# Substitutions in a minibinder against ribosomal protein bS20

The target is small ribosomal subunit protein bS20, from the Terrabacteria group.

Target sequence: MANTKSAIKRVQIAERNRLRNKAYSSAVKTLMKKYFSTLEAYAANPTPELKQEVQQRMSAAYSKIDRAVKRGVLHRNNGARKKSRLAKQLKQYEMAKTSG

Starting binder sequence: DDEELYRRLRREIRRLIRALEDLGLGDVARYARREFESALSSSEEIDDIIDALEDLYYYLMEILEAIFAEARRRRRR

Predicted starting complex, target first:
Amino acid sequence: MANTKSAIKRVQIAERNRLRNKAYSSAVKTLMKKYFSTLEAYAANPTPELKQEVQQRMSAAYSKIDRAVKRGVLHRNNGARKKSRLAKQLKQYEMAKTSG
Amino acid sequence: DDEELYRRLRREIRRLIRALEDLGLGDVARYARREFESALSSSEEIDDIIDALEDLYYYLMEILEAIFAEARRRRRR
């Protein structure tokens, strides 16, 4: 039979980790919103400066996601899903431009 | 597809909450139900709702896996 004090401690640890995850999720959402906004601006006016900004924002989001997975704050599958969303949006704009 | 993932997450979270109740962790289960309702109303965009549900799902999985790992360790001695 599991120790009640041990189970309570595990719940407390998971709760503290979840609060940290919520802060991380807010930061990631802000970065993704800025990335999508920059990508829309790039699609409307495709300058080299905006292309570099899109790439920089994508790299920043990837790095934050990877750090969270390494720390165990975010499950690997959840991280992969978030990265896939970033890449899919860029691919959509690039394909629309090419198909033109 | 996002609709299928959304439905699966709802089903799995309800299953995990019942597992917590069966283990006698009613306080944790009540907290999880409140978080579940909050996640379902967190945004009008399905991607945001899925993110909140995945966060809750892995929170519950972390608790249950830790409890089962502790029980297996104690059963050995």

All structures and effects described here come from computation, and none is measured experimentally.

## Step 1: Y58V

The substitution Y58V, in the binder's third helix, is predicted to improve binding over the starting design. The tyrosine rests against target H75, whereas the smaller valine has no persistent partner, and binder E62 also loses its packing with target A14. These lost contacts do not explain the gain. The variant becomes the reference, the design on which further substitutions are made and against which they are judged.

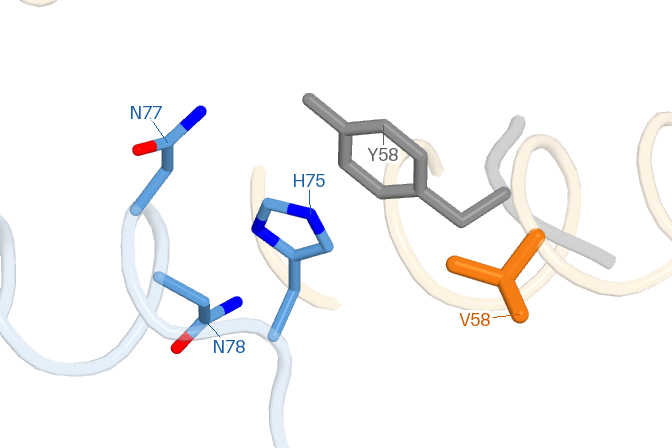
Y58V, with the old side chain in gray, the new one in orange and target H75, N77 and N78 in blue. These views use one predicted model apiece and draw its polar contacts as dashes; the discussion ignores those that don't recur across predictions.

## Step 2: E54S/Y59H

With E54S/Y59H, both in helix 3, predicted affinity decreases. Binder E54 packs and hydrogen-bonds with target N78 and forms a salt bridge with target R81; serine trades these for a hydrogen bond to the backbone of target H75. Histidine at 59 covers the same target residues as tyrosine (A14, E15 and R18). Binder L5 and L9 gain packing, but binder Y31 and E35 lose interactions with target R18. Either substitution could be responsible, and neither is kept.

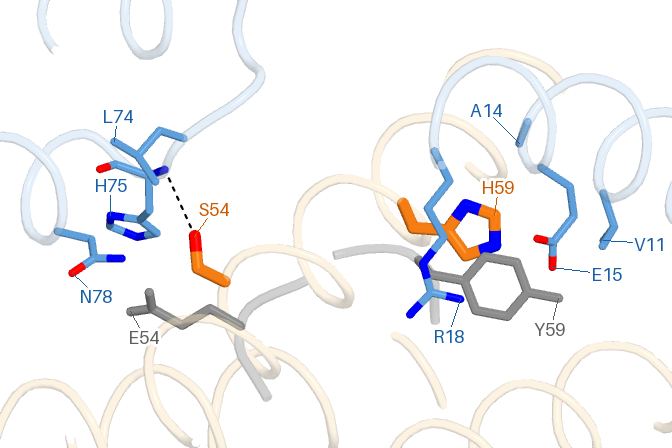
E54S and Y59H among target residues including A14, E15, R18, H75 and N78.

## Step 3: D2E/E54A

D2E/E54A comes out far behind in the prediction. In the reference, binder D2 in helix 1 only grazes target R81, while E54 engages both N78 and R81 of the target. The variant cannot be placed reliably, so its contacts are unknown. Removing the polar group at 54 seems the likelier cause, although the pair does not isolate it. The reference stands.

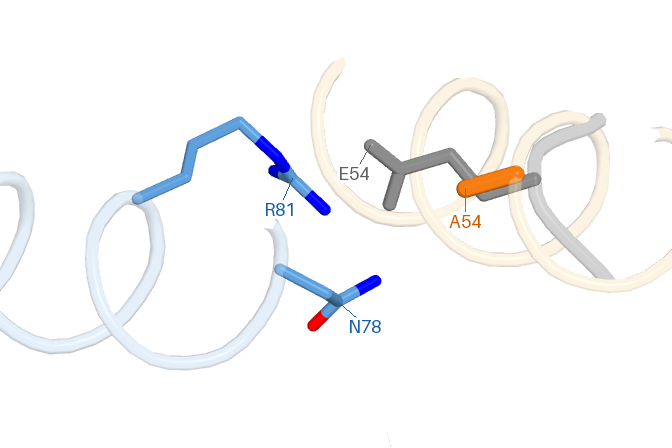
E54A laid onto the earlier design's pose, beside target N78 and R81.

## Step 4: Y31E/I63R

Y31E/I63R is predicted to impair binding severely and is dropped. Binder Y31, in helix 2, hydrogen-bonds to target R18, and binder I63, in helix 3, lies against target V11 and A14. No dependable model of the new complex emerges. A long, charged arginine plausibly fits poorly on that small nonpolar patch, but the tyrosine is lost at the same time.

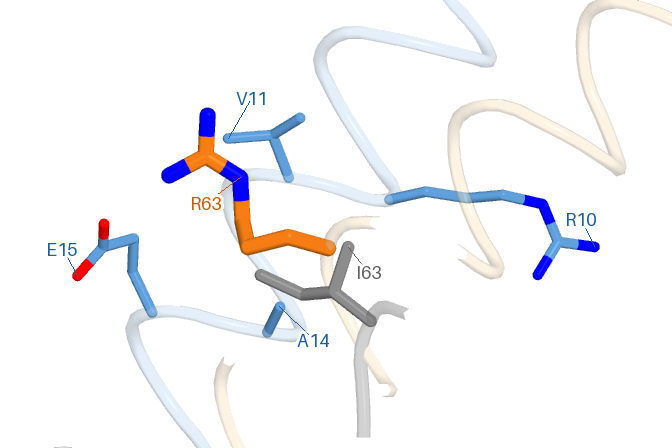
I63R with target R10, V11, A14 and E15.

## Step 5: A66M

Predicted affinity decreases with A66M alone. Both alanine and methionine at this helix 3 position pack against target R10, so the longer side chain finds no additional partner. The contacts offer no clear reason for the decline, and the reference retains alanine.

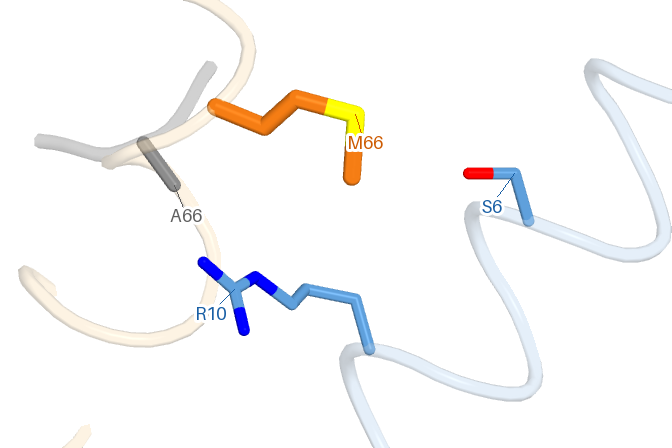
A66M next to target S6 and R10.

## Step 6: A66W/R74S

A66W/R74S, both in helix 3, leaves predicted binding about the same. Tryptophan leans on target R10 just as alanine does, and serine at 74 gives up only a glancing contact with target N3. Position 66 apparently has room for a large residue, so bulk alone is unlikely to explain step 5. The pair is not carried forward.

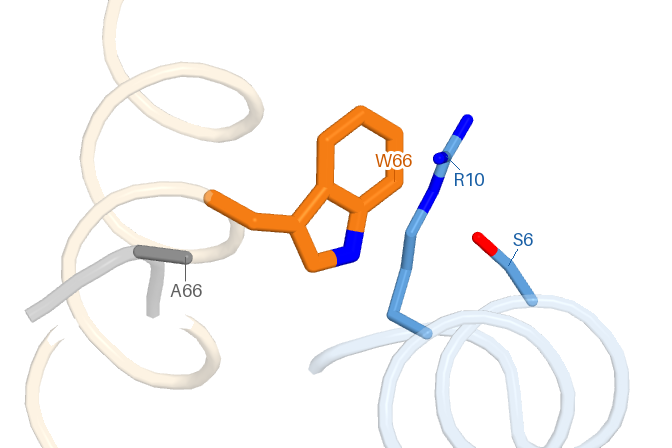
A66W alongside target S6 and R10.

## Step 7: L25F

L25F, in the loop between the binder's first two helices, falls behind the reference in the prediction. Leucine only brushes target A7, while phenylalanine settles against it. The added nonpolar contact brings no benefit, and the contacts do not reveal the source of the penalty. Leucine stays.

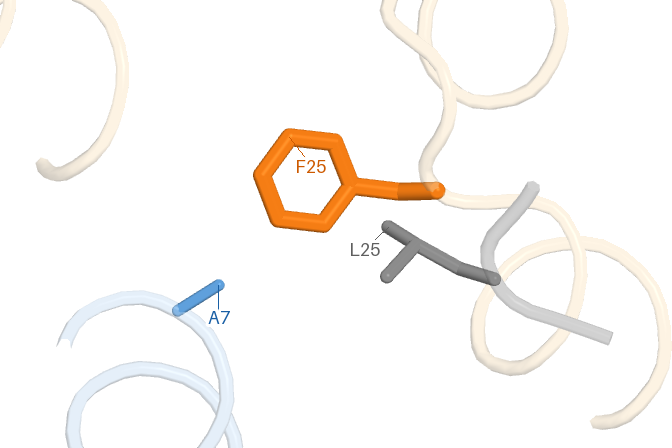
L25F near target A7.

## Step 8: Y31E/E54Q

Y31E/E54Q comes out roughly level in the prediction and is not adopted. Binder position 31 loses its hydrogen bond to target R18, and glutamine at 54 exchanges the contacts with target N78 and R81 for packing against H75. Binder E35 stops packing with target R18, while binder E62 picks up target A14 and N17, perhaps in compensation. That Y31E is tolerated here points toward I63R as the main problem in step 4.

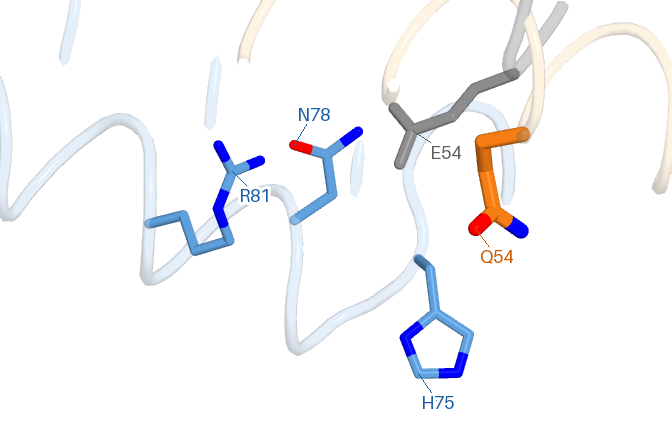
E54Q with target H75, N78 and R81.

## Step 9: D48M/E54L

Predicted affinity decreases sharply with D48M/E54L. Two helix 3 carboxylates become nonpolar: D48, which pairs with target K29, and E54, which holds target N78 and R81. The variant has no trustworthy binding arrangement. Hydrophobic side chains probably suit this polar, positively charged surface poorly, though the share of each substitution is unknown. Both are discarded.

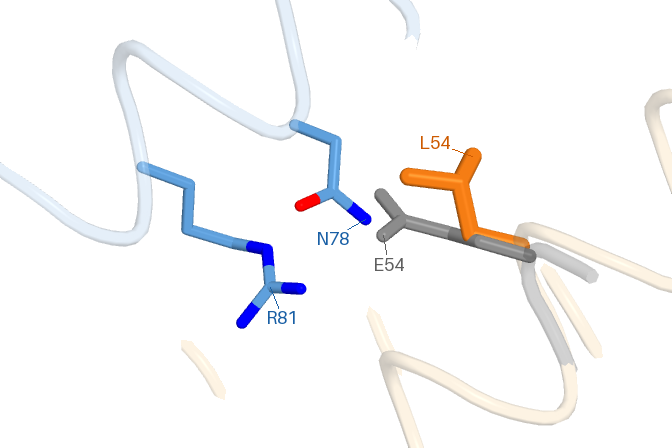
E54L superimposed on the earlier design's pose, with target N78 and R81.

## Step 10: R8Q/E54D

R8Q/E54D comes out ahead in the prediction. In helix 1, binder R8 has no lasting contact, whereas glutamine hydrogen-bonds to target N77. Aspartate at 54 gives up the salt bridge to target R81 but keeps its hold on N78, packs against L74 and H75, and hydrogen-bonds to the H75 backbone. Binder L5 now meets target N77, N78 and R81, although binder E35 loses packing with target R18.

The shorter acid may let the helices sit closer, and removing an arginine may ease repulsion from a basic target. The two effects cannot be separated, and both substitutions enter the reference alongside Y58V.

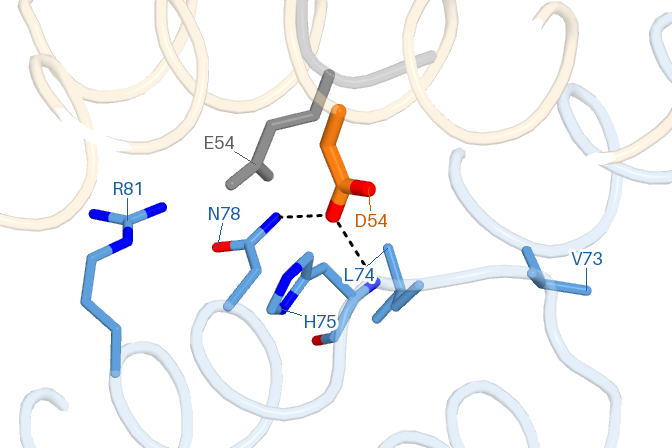
E54D among target V73, L74, H75, N78 and R81.

## Step 11: L5H/V58R

L5H/V58R is predicted to impair binding. Histidine at 5 loses the leucine's packing against target N77, N78 and R81. Arginine at 58 reaches target V73 and bonds to its backbone, where valine only skims the surface. Salt bridges rearrange elsewhere, binder Q8 releases target N77, and binder I50 comes off target R81. The loosening of helix 1 may outweigh the new contacts, and the reference is unchanged.

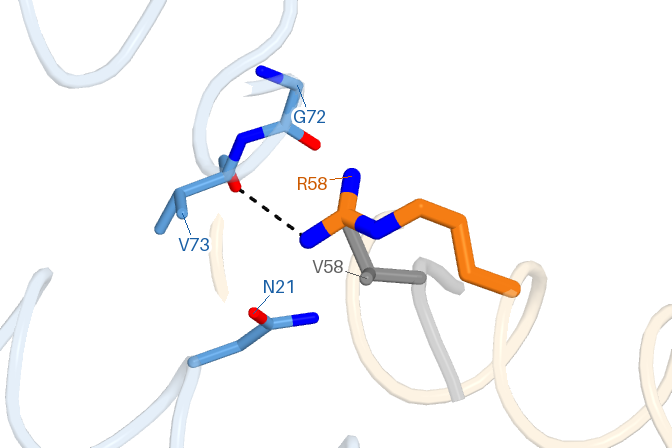
V58R with target N21, G72 and V73.

## Step 12: Q8E/R76A

Predicted affinity hardly moves with Q8E/R76A. Glutamate at 8 preserves the hydrogen bond to target N77, and position 76, near the binder's C terminus, has no regular partner in either form. Binder L5 loses its contact with target R81. Making the binder more negative does not seem sufficient in itself, even against this basic target. Neither substitution is retained.

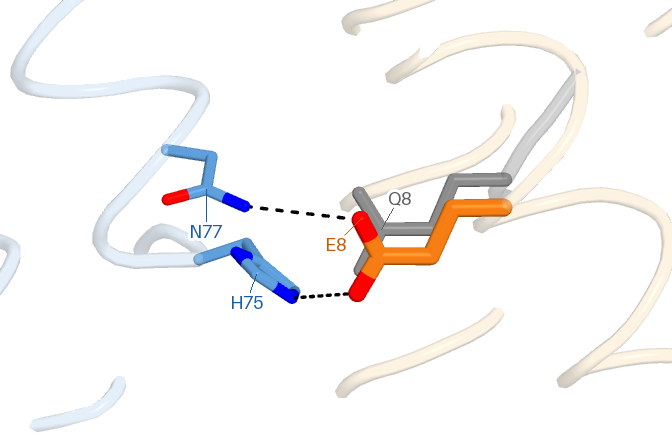
Q8E beside target H75 and N77.

## Step 13: D51Q/E70N

D51Q/E70N, both in helix 3, lands far behind in the prediction and is set aside. Binder D51 forms salt bridges with target K29, R81 and K82 and a hydrogen bond with N78. Glutamine hydrogen-bonds to N78 and K82 but cannot balance the clustered positive charge. Binder D55 also loses its grip on target R18. Since asparagine at 70 maintains the hydrogen bond to target S6, the missing charge at 51 is the more probable cause.

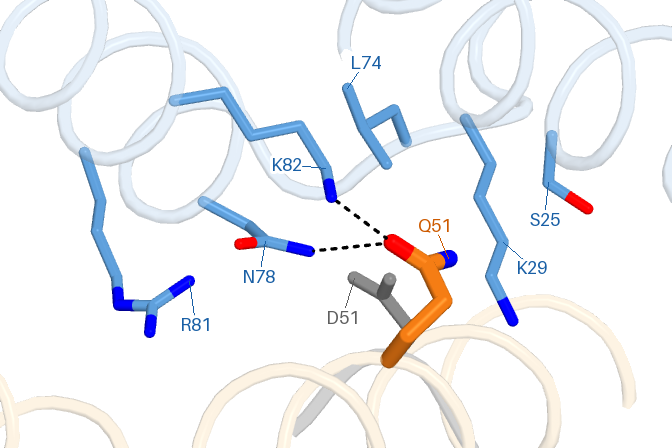
D51Q among target residues including K29, N78, R81 and K82.

## Step 14: E62N/E70A

E62N/E70A makes no appreciable difference to predicted binding. Binder E62 has only marginal contact with target A14, N17 and N21, and asparagine just reaches N21. Alanine at 70 loses the hydrogen bond to target S6. That bond appears dispensable here, which strengthens the suspicion about D51Q in step 13. The reference remains as it is.

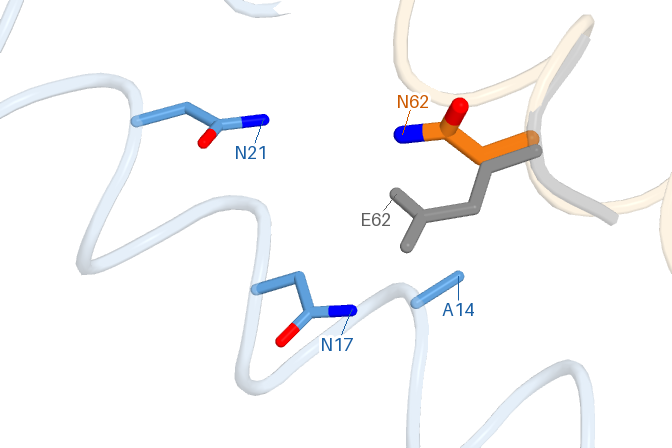
E62N near target A14, N17 and N21.

## Step 15: D55Y/L56P

A large decrease in predicted affinity follows D55Y/L56P. Binder D55 packs against target R18 and K22 and forms a salt bridge with R18, which binder L56 scarcely reaches. The variant's position on the target is too uncertain to read. Tyrosine removes the charge, and proline probably disrupts the middle of helix 3; either could account for the result. The pair is dropped.

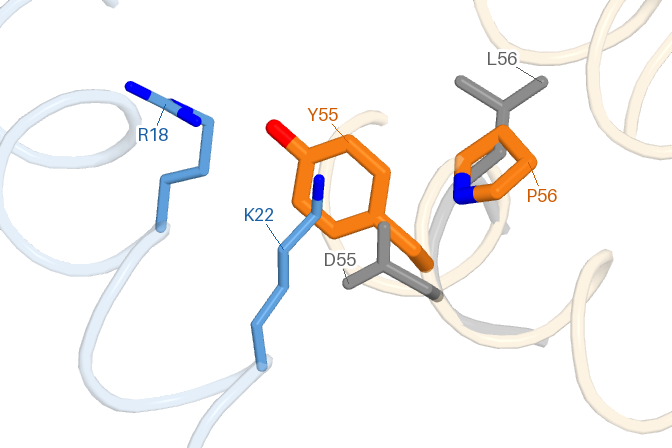
D55Y and L56P with target R18 and K22.

## Step 16: L25E/A66M

L25E/A66M is predicted to improve binding. Glutamate in the binder's loop replaces packing against target A7 with a salt bridge to target R10. Methionine at 66 keeps the alanine's contact with R10 and extends to target I13. Binder I67 and E70 also close in on R10, through packing and a salt bridge respectively, while binder I63 loses target V11.

A66M alone is unfavorable on the earlier reference in step 5, so the gain plausibly depends on L25E or on the combination. Both substitutions join the reference.

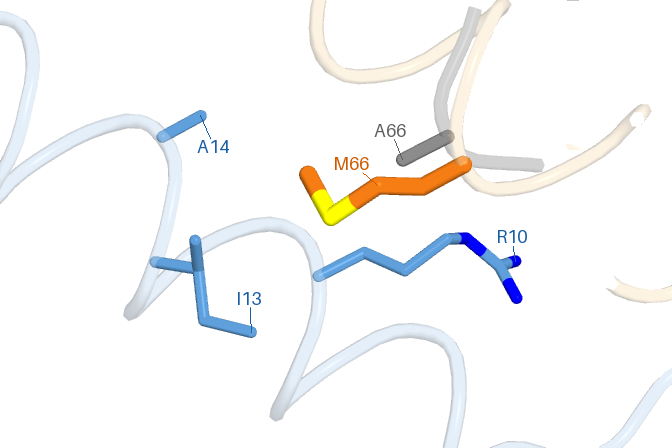
A66M with target R10, I13 and A14.

## Step 17: Y31R

With Y31R, predicted affinity is essentially unchanged. The tyrosine hydrogen-bonds to target E15 and R18, whereas arginine forms no stable contact. As in step 8, the tyrosine's bonds seem to contribute little on balance. The substitution is not kept.

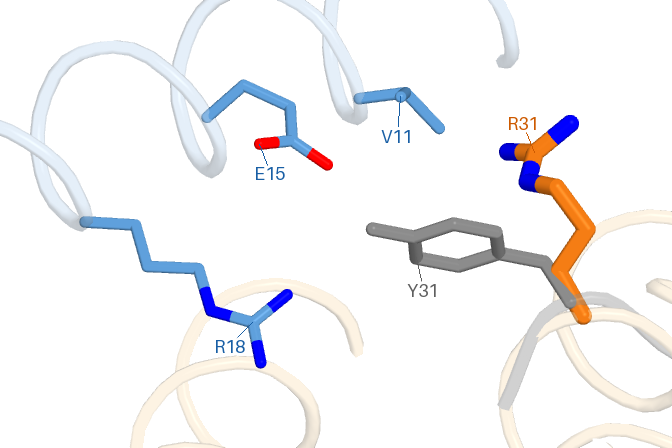
Y31R beside target V11, E15 and R18.

## The resulting design

The best design overall is the reference from step 16. It carries R8Q/L25E/E54D/Y58V/A66M and comes out far ahead of the starting design in the prediction, with a confidently modelled interface.

Final binder sequence: DDEELYRQLRREIRRLIRALEDLGEGDVARYARREFESALSSSEEIDDIIDALDDLYVYLMEILEMIFAEARRRRRR

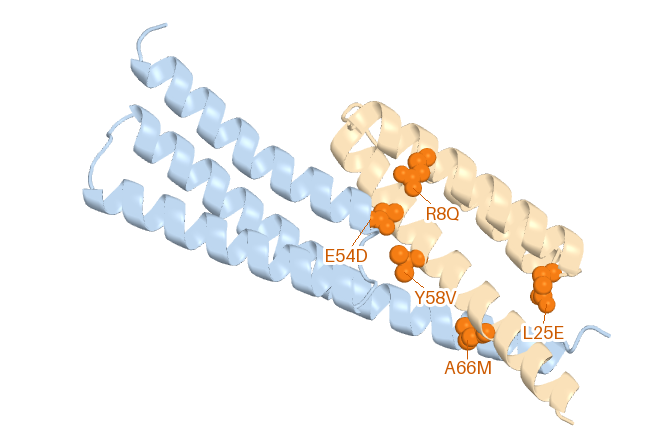
The whole final complex, with the target in pale blue, the binder in pale orange and the side chains that differ from the start as orange spheres.

## What this target wants from a binder

The predictions favor well-placed acids along binder helix 3. D51 faces target K29, R81 and K82, D55 pairs with target R18, and D47 pairs with target R81 and R85. At binder position 54, the favored design has a short aspartate that bonds to target N78 and the H75 backbone. Helix 1 supports this site with a leucine at 5 and a hydrogen-bonding glutamine or glutamate at 8, both touching target N77.

Along the target's N-terminal helix, the favored arrangement combines packing with charge pairing. Binder Y59 and I63 cover target A14, while binder E25, M66, I67 and E70 surround target R10. Methionine at 66 is favored only in the design that also has glutamate at 25. Valine is preferred to tyrosine at binder position 58, and positions 31, 62, 74 and 76 appear tolerant.

The predictions argue against phenylalanine at binder position 25. On the less certain evidence of paired substitutions, they also disfavor neutralizing D51 or D55, nonpolar residues at 48 and 54, arginine at 63, histidine at 5 and proline within helix 3. Extra bulk or negative charge is no advantage in itself: the favored designs place each where the target offers a matching partner.